Interviewer: The target is a bacterial peroxiredoxin, with this sequence: MANKLFMMLQNTTPSNPHALGAPFFQAAAAATMDYEVEVVLTADAGLLMKKGVAENLRVKEGSPKSVYDFIKDAYDAGVVFKVCTPALELNNFTKDDLIEECSGVVGGAYVVEMVMDDDVKTLSY

The starting design is a minibinder of 91 residues: SRFWEKLFEAYDNGSMAKEIKEAFDAAMELFLNGKFDKEELKKLHKKLMKLAEEESDDPKQKAFNYKIARRVVKFIHFLLITRDYYYYLFN

Folding the sequences together gives this model.
Amino acid sequence: MANKLFMMLQNTTPSNPHALGAPFFQAAAAATMDYEVEVVLTADAGLLMKKGVAENLRVKEGSPKSVYDFIKDAYDAGVVFKVCTPALELNNFTKDDLIEECSGVVGGAYVVEMVMDDDVKTLSY
Amino acid sequence: SRFWEKLFEAYDNGSMAKEIKEAFDAAMELFLNGKFDKEELKKLHKKLMKLAEEESDDPKQKAFNYKIARRVVKFIHFLLITRDYYYYLFN
């Protein structure tokens, strides 16, 4: 039986703020339920792992809680965040620009290995 | 939820150590009255780990107490995350 949730975020981007709450809430909730939870951000979703981006985004206009606050809540619950190499290249930033909550950079082979692992459940946003 | 059933069984059937159960009840009271936040969660975590260590010298009972204490912390953490998410969506 699967004990790991792997979430791939590719359409969860700054250009659609209303979509930025549920993925991080779902990840945090799963982590409090003792599932291993890993989130990989690809394409323009990778910008959420760049310093200075998520703290200036809100799911709902006027909210005192930023998207970065949701990311921190998930991280504090045990969620692991990683970003794909192409997301860095396409958006012209480097590992040094990553928020503290992002644990590293992965490539496409890693994603395929996770998706094909029978002990892992996959969810995509 | 089926995931939390073992926690609730331990609460109901007397296998949860008295002081752990009392700390859980106190935390739930604060939470339901809107007086429980992340600082209270940190305090609860520290208190429950200490209680789990002190309640028994038997390694098997100590391990069980740590398992239960950890689940109490996780359950209340889940409640905080859920409340915070819905609060910011609807207020």

Where do they meet?

Designer: The site is mostly helical. The target offers a largely nonpolar stretch from Gly21 through Phe25 and Ala29 to Met33, with Phe70 nearby. Around it lie the acidic Asp34, Asp73 and Asp76 and a loop running from Val59 to Lys65. The binder uses mainly its fourth helix, along with Phe3 and Trp4 in its opening loop and Lys38 in its third helix. All structures and binding effects here come from calculation, not measurement.

Interviewer: The first trial is Phe78Thr, in the fourth helix, where the binder's phenylalanine rests on target Ala29. What happens?

Designer: The replacement is predicted to be harmful, and the calculation no longer places the binder reliably. A small target residue like alanine leaves room for a large partner, and threonine is probably too short to fill it. Phe78 stays.

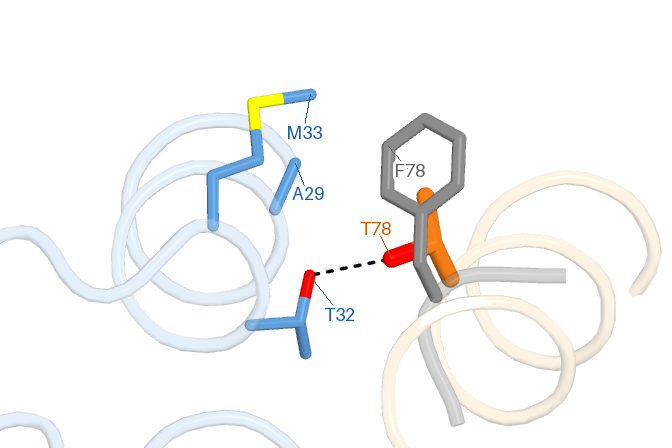
Phe78Thr beside target Ala29, Thr32 and Met33, with the old side chain gray, the new one orange and target residues blue. The close-ups each come from a single predicted structure, whose polar contacts are dashed; some don't hold up in repeat predictions, and the text doesn't count them.

Interviewer: What about Lys74Asn/Tyr88Ser? On the same helix, Lys74 touches target Thr32, and Tyr88 lies against target Pro64 and Lys65.

Designer: Predicted affinity rises, so this becomes the working design. Asn74 keeps the Thr32 contact and hydrogen-bonds to target Asp34, while Ser88 meets target Phe70. The binder's Leu89 gains a backbone hydrogen bond to target Lys60, and its Ile81 trades target Phe25 for Ala29. The smaller side chains may let the helix settle differently, but this trial cannot divide the credit between them.

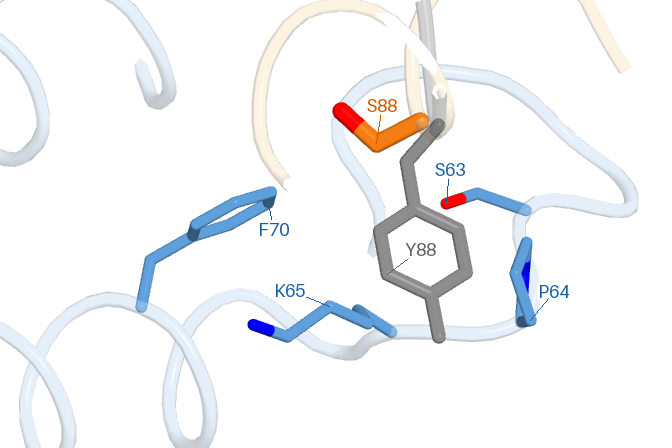
Tyr88Ser with target Ser63, Pro64, Lys65 and Phe70.

Interviewer: The binder's Tyr85 sits against target Gly21, Ala22, Phe25 and Phe70. How does Tyr85Arg fare?

Designer: It is strongly disfavored by the calculation, and no dependable arrangement of the complex emerges. A flat ring suits a surface made of tiny residues and aromatic ones. Arginine likely loses that fit while bringing a charge into nonpolar surroundings. The tyrosine is retained.

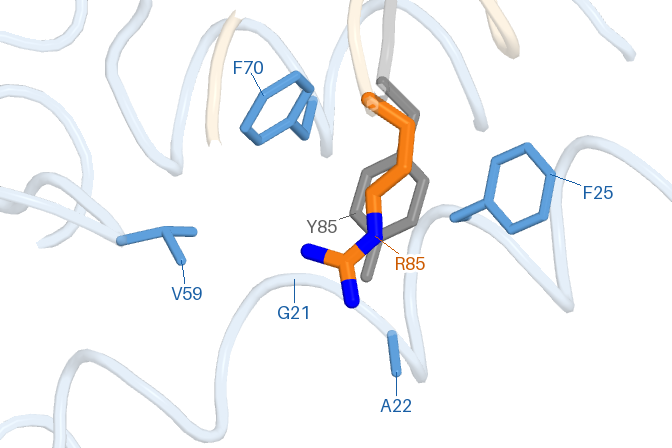
Tyr85Arg with target Gly21, Ala22, Phe25, Val59 and Phe70.

Interviewer: In the binder's opening loop, Phe3 touches target Met33 and Tyr35. What does Phe3Gly do?

Designer: Predicted affinity falls, and the binder's position becomes uncertain. Glycine has no side chain to cover the methionine and gives the backbone more freedom, either of which could weaken this edge of the interface. The working design is unchanged.

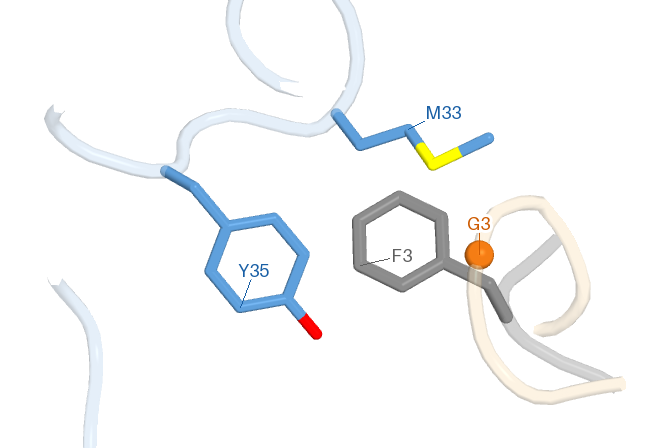
Phe3Gly with target Met33 and Tyr35.

Interviewer: Asp84, in the fourth helix, forms a salt bridge with target Lys65 but also lies near the like-charged target Asp73. And Asp84Tyr?

Designer: That is predicted to be harmful. Tyrosine leans on Lys65 without the salt bridge, and the binder's Trp4 loses touch with target Met33. The attraction to the lysine may be worth more than relief from the nearby negative charge, so Asp84 remains.

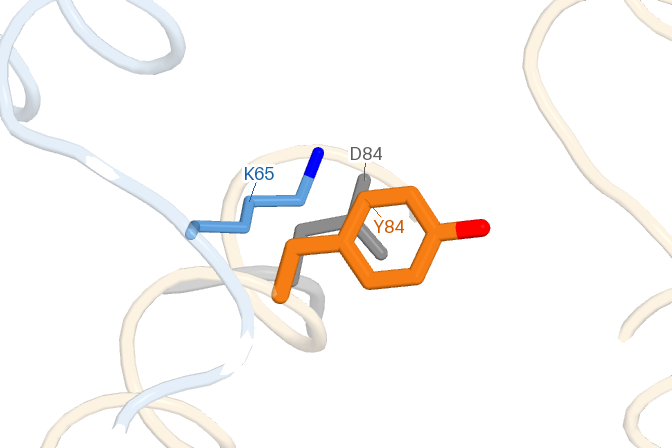
Asp84Tyr with target Lys65.

Interviewer: Asp84Gln/Tyr85Ile changes both that salt-bridging residue and the ring over target Gly21, Ala22, Phe25 and Phe70. What is the result?

Designer: Predicted affinity falls sharply, with no trustworthy placement of the binder. Glutamine gives up the charge, and isoleucine, though hydrophobic, lacks the broad face of a ring. Either loss could contribute, and neither replacement is kept.

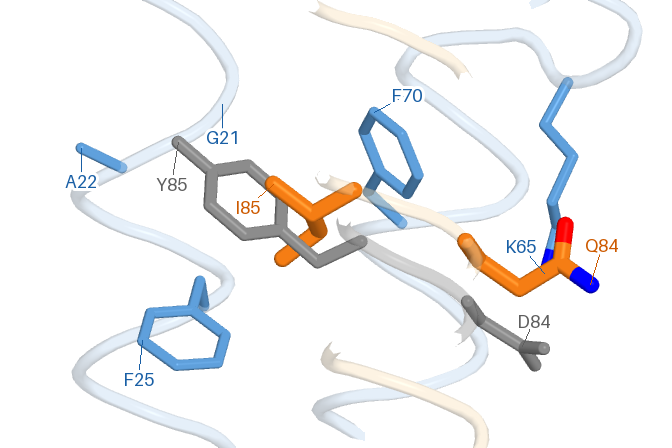
Asp84Gln/Tyr85Ile with target Gly21, Ala22, Phe25, Lys65 and Phe70.

Interviewer: Arg70, also in the binder's fourth helix, has a salt bridge to target Asp34. What about Arg70Lys?

Designer: It is predicted to be harmless, leaving things about where they are. Lysine makes the same salt bridge, which suggests that either long, positive side chain can serve here. With nothing gained, the working design keeps arginine.

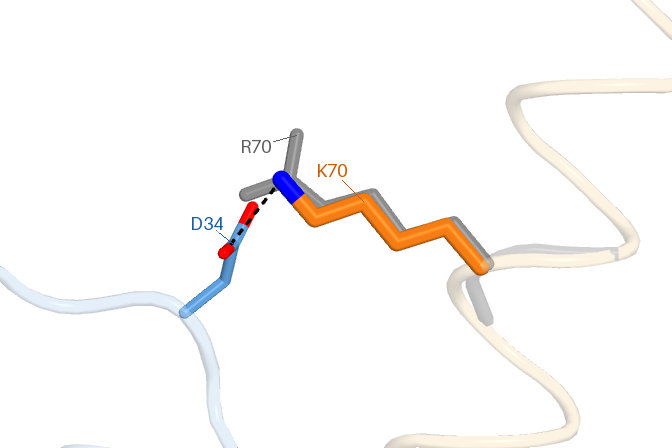
Arg70Lys with target Asp34.

Interviewer: Near the end of that helix, Leu89 makes a backbone hydrogen bond to target Lys60. What comes of Leu89Tyr?

Designer: The calculation favors it, and it joins the working design. The bond to Lys60 survives, while the tyrosine lies against target His18, Gly21 and Val59 and hydrogen-bonds to the backbone of His18 and Gly21. Glycine leaves a helix's backbone unusually accessible, which probably suits a long, flat side chain with a polar tip.

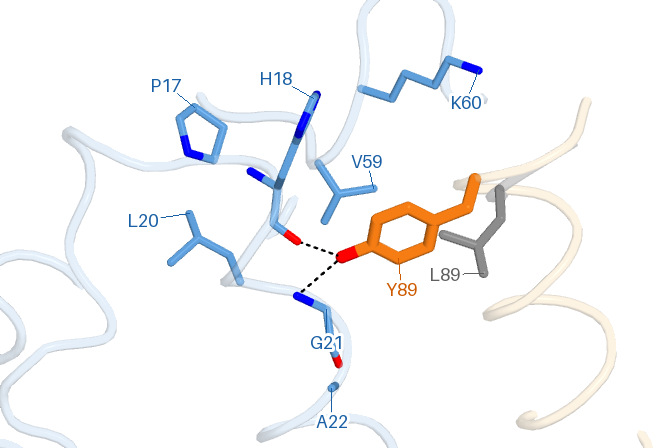
Leu89Tyr with target Pro17, His18, Leu20, Gly21, Ala22, Val59 and Lys60.

Interviewer: Back in the opening loop, the binder's Trp4 covers target Met33. How does Trp4Met turn out?

Designer: Predicted affinity falls. The new methionine holds no consistent contact with the target, although the binder's Phe78 now reaches Met33. A broad, rigid indole seems to cover this spot better than a thin, flexible chain, so Trp4 stays.

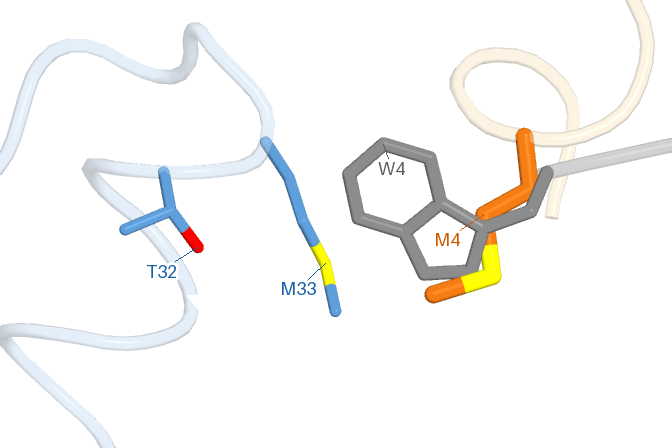
Trp4Met with target Thr32 and Met33.

Interviewer: Consider Tyr89Asn. The binder's tyrosine touches target His18, Gly21 and Val59, and bonds to the backbone of the first two, besides its backbone bond to Lys60.

Designer: The replacement is disfavored by the calculation and is dropped. Asparagine keeps only the contact with Val59. It can form hydrogen bonds, but it is probably too short to reach the backbone groups that tyrosine finds.

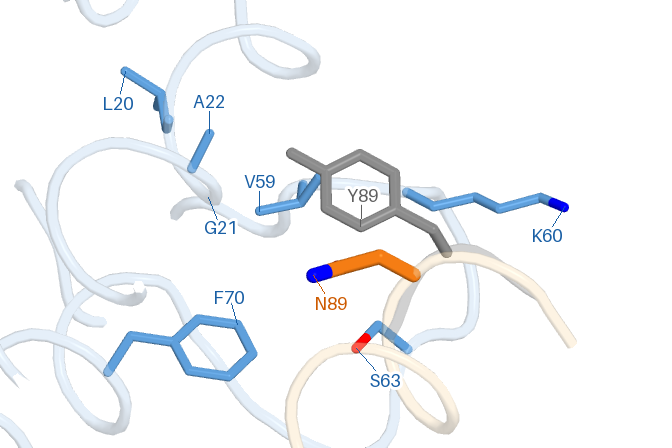
Tyr89Asn with target Leu20, Gly21, Ala22, Val59, Lys60, Ser63 and Phe70.

Interviewer: The binder's Ser88 touches target Phe70 and has a backbone hydrogen bond to target Ser63. What if Ser88Tyr restores the starting residue?

Designer: That is predicted to be very harmful. Tyrosine reaches target Pro64, Lys65 and Phe70, but the bond to Ser63 disappears, as does the backbone bond from binder Tyr89 to target Lys60. Its bulk likely holds the helix end away from the target's loop. Serine stays, and this suggests it contributed to the earlier paired gain, although position 89 has changed since then.

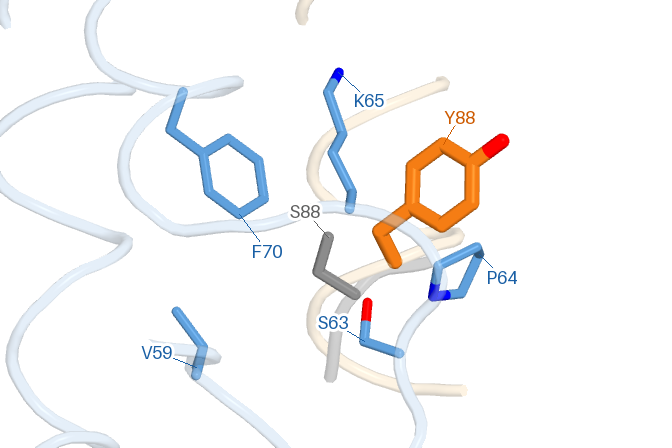
Ser88Tyr with target Val59, Ser63, Pro64, Lys65 and Phe70.

Interviewer: In the middle of the fourth helix, His77 meets target Thr32 and Ala77. What does His77Phe give?

Designer: A rise in predicted affinity, so it is carried forward. Phenylalanine keeps both contacts and extends to target Asp76, while the binder's Ile81 regains target Phe25. The larger, less polar ring probably fits better against the methyl groups of threonine and alanine.

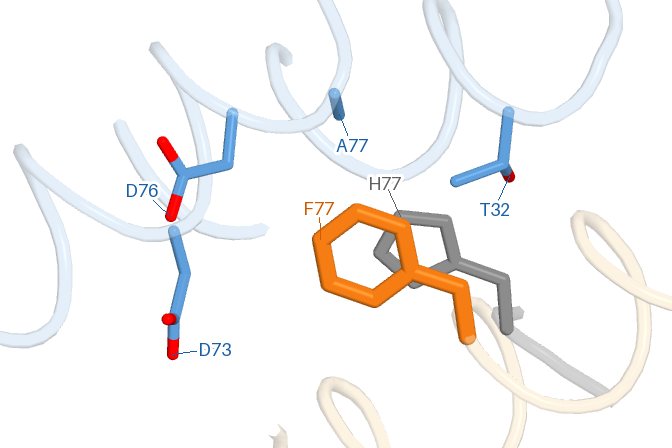
His77Phe with target Thr32, Asp73, Asp76 and Ala77.

Interviewer: The binder's Phe3 now rests on target Met33. How about Phe3Pro?

Designer: It is predicted to be helpful and enters the working design. Proline still touches Met33. Elsewhere, binder Phe78 gains contact with target Thr32 and Met33, and binder Arg71 with target Asp34. Since glycine is disfavored here, simply removing bulk is an unlikely explanation. Proline may help by stiffening the loop while keeping a compact nonpolar surface against the methionine.

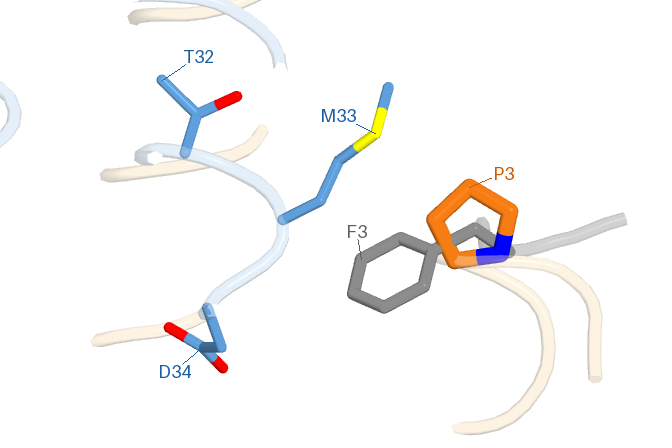
Phe3Pro with target Thr32, Met33 and Asp34.

Interviewer: Take Phe77Leu/Asn91Tyr. Phe77 now spans target Thr32, Asp73, Asp76 and Ala77, while Asn91, at the binder's tip, only grazes target Pro64.

Designer: The calculation disfavors the pair, and both are left out. Leucine retains just Thr32 and Ala77, and Tyr91 finds no lasting partner. Binder Lys38 also stops resting against target Asp76, and Arg71 against Asp34. The reduced coverage at position 77 is a plausible cause, but the two effects cannot be separated.

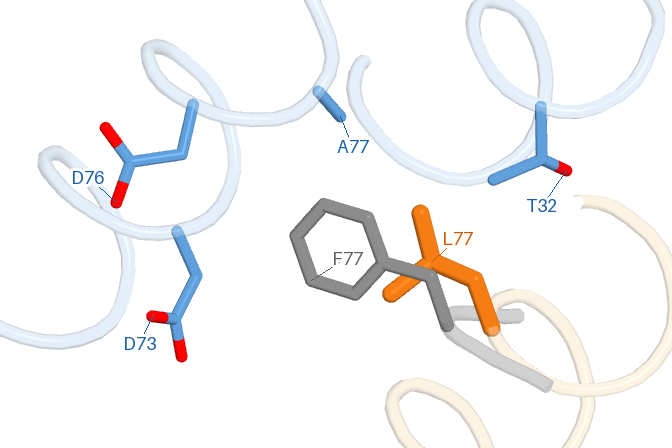
Phe77Leu with target Thr32, Asp73, Asp76 and Ala77.

Interviewer: Tyr89Phe removes only the hydroxyl from the binder residue that meets target His18, Gly21, Val59 and Lys60. What follows?

Designer: Predicted affinity falls. The backbone bond to Lys60 remains, but the hydrogen bonds to His18 and Gly21 go, and so do the ring's close contacts. The hydroxyl apparently anchors the ring in place, and tyrosine is kept.

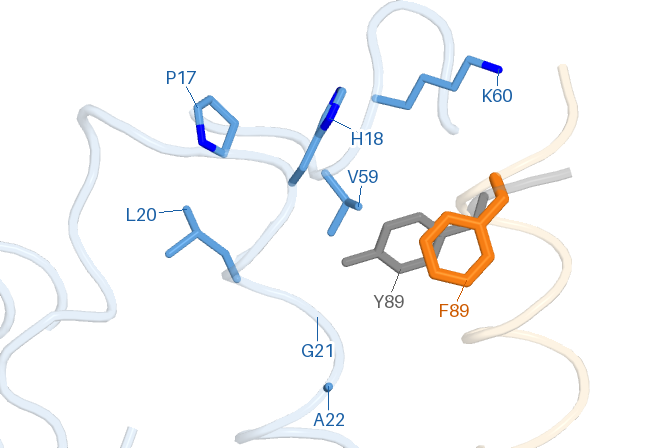
Tyr89Phe with target Pro17, His18, Leu20, Gly21, Ala22, Val59 and Lys60.

Interviewer: And Tyr89Lys, replacing the same tyrosine with the same partners?

Designer: It is predicted to be very harmful and is not adopted. Lysine merely brushes target Lys60, and binder Arg71 no longer rests against target Asp34. A flexible chain probably cannot reproduce the fit of an anchored ring, and its positive charge may be unwelcome beside another lysine.

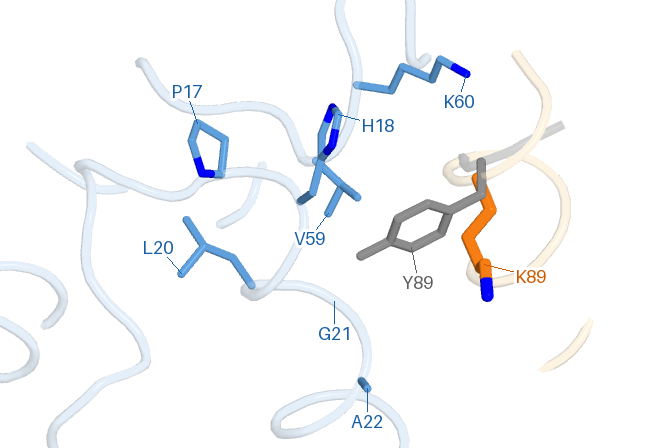
Tyr89Lys with target Pro17, His18, Leu20, Gly21, Ala22, Val59 and Lys60.

Interviewer: What of Asn74Tyr/Tyr85Thr? The binder's Asn74 touches target Thr32 and bonds to Asp34, and its Tyr85 covers target Gly21, Ala22 and Phe25.

Designer: Predicted affinity drops steeply, and the calculation cannot settle on a bound arrangement. Tyrosine may crowd position 74, while threonine would leave much of the Phe25 patch uncovered. This agrees with the other trials that remove Tyr85, though it isolates neither replacement. The working design stands.

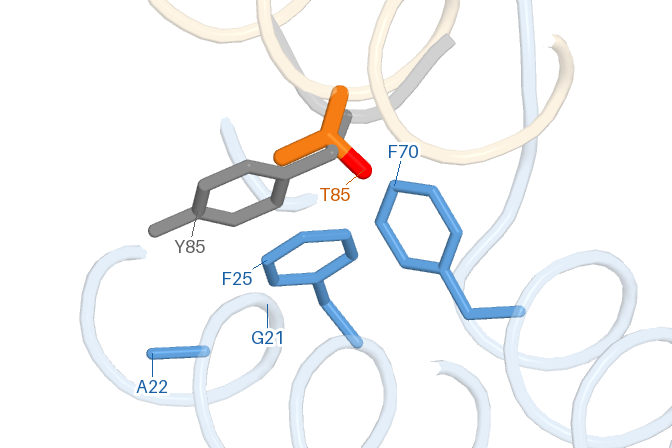
Tyr85Thr, with the variant laid onto the earlier design's pose, beside target Gly21, Ala22, Phe25 and Phe70.

Interviewer: Which design comes out best overall?

Designer: The one carrying Phe3Pro/Lys74Asn/His77Phe/Tyr88Ser/Leu89Tyr. It is predicted to bind far better than the start, and its interface is modelled with confidence.

Its sequence is: SRPWEKLFEAYDNGSMAKEIKEAFDAAMELFLNGKFDKEELKKLHKKLMKLAEEESDDPKQKAFNYKIARRVVNFIFFLLITRDYYYSYFN

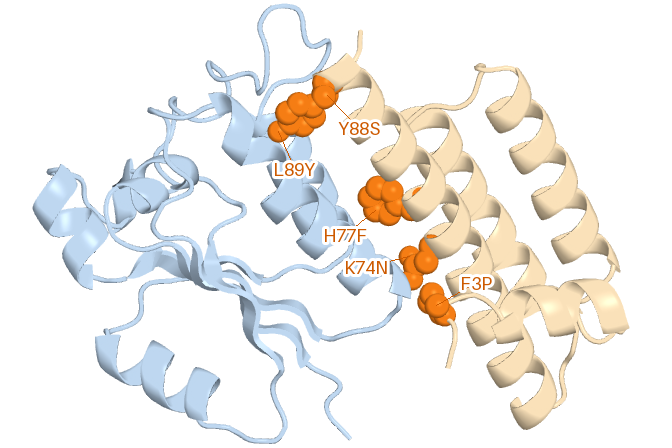
The whole final complex, with the target pale blue, the binder pale orange and side chains that differ from the start as orange spheres.

Interviewer: So what does this target want from a binder?

Designer: The predictions favor a helix that lays aromatic rings over the target's small residues: Phe77 against Thr32 and Ala77, Phe78 over Ala29, and Tyr85 across Gly21, Ala22 and Phe25. Binder Ile81 and Thr82 also touch that Phe25, though neither is varied. At position 89 they favor tyrosine, with both its ring and its hydroxyl, beside a small serine at 88 that seems to let the backbone bond to the target's loop. Over target Met33, they favor Pro3 and Trp4.

Around the edges, the favored design has complementary polar partners: binder Asp84 for target Lys65, Lys38 for Asp73 and Asp76, and Arg71 and Asn74 for Asp34, with Asn74 supported only as part of a pair. Position 70 tolerates arginine or lysine.

The predictions argue against trimming the rings at binder positions 4 and 78, putting a positive charge at 85 or 89, losing the hydroxyl at 89, trading the charge at 84 for a ring, using glycine at 3, or adding bulk at 88.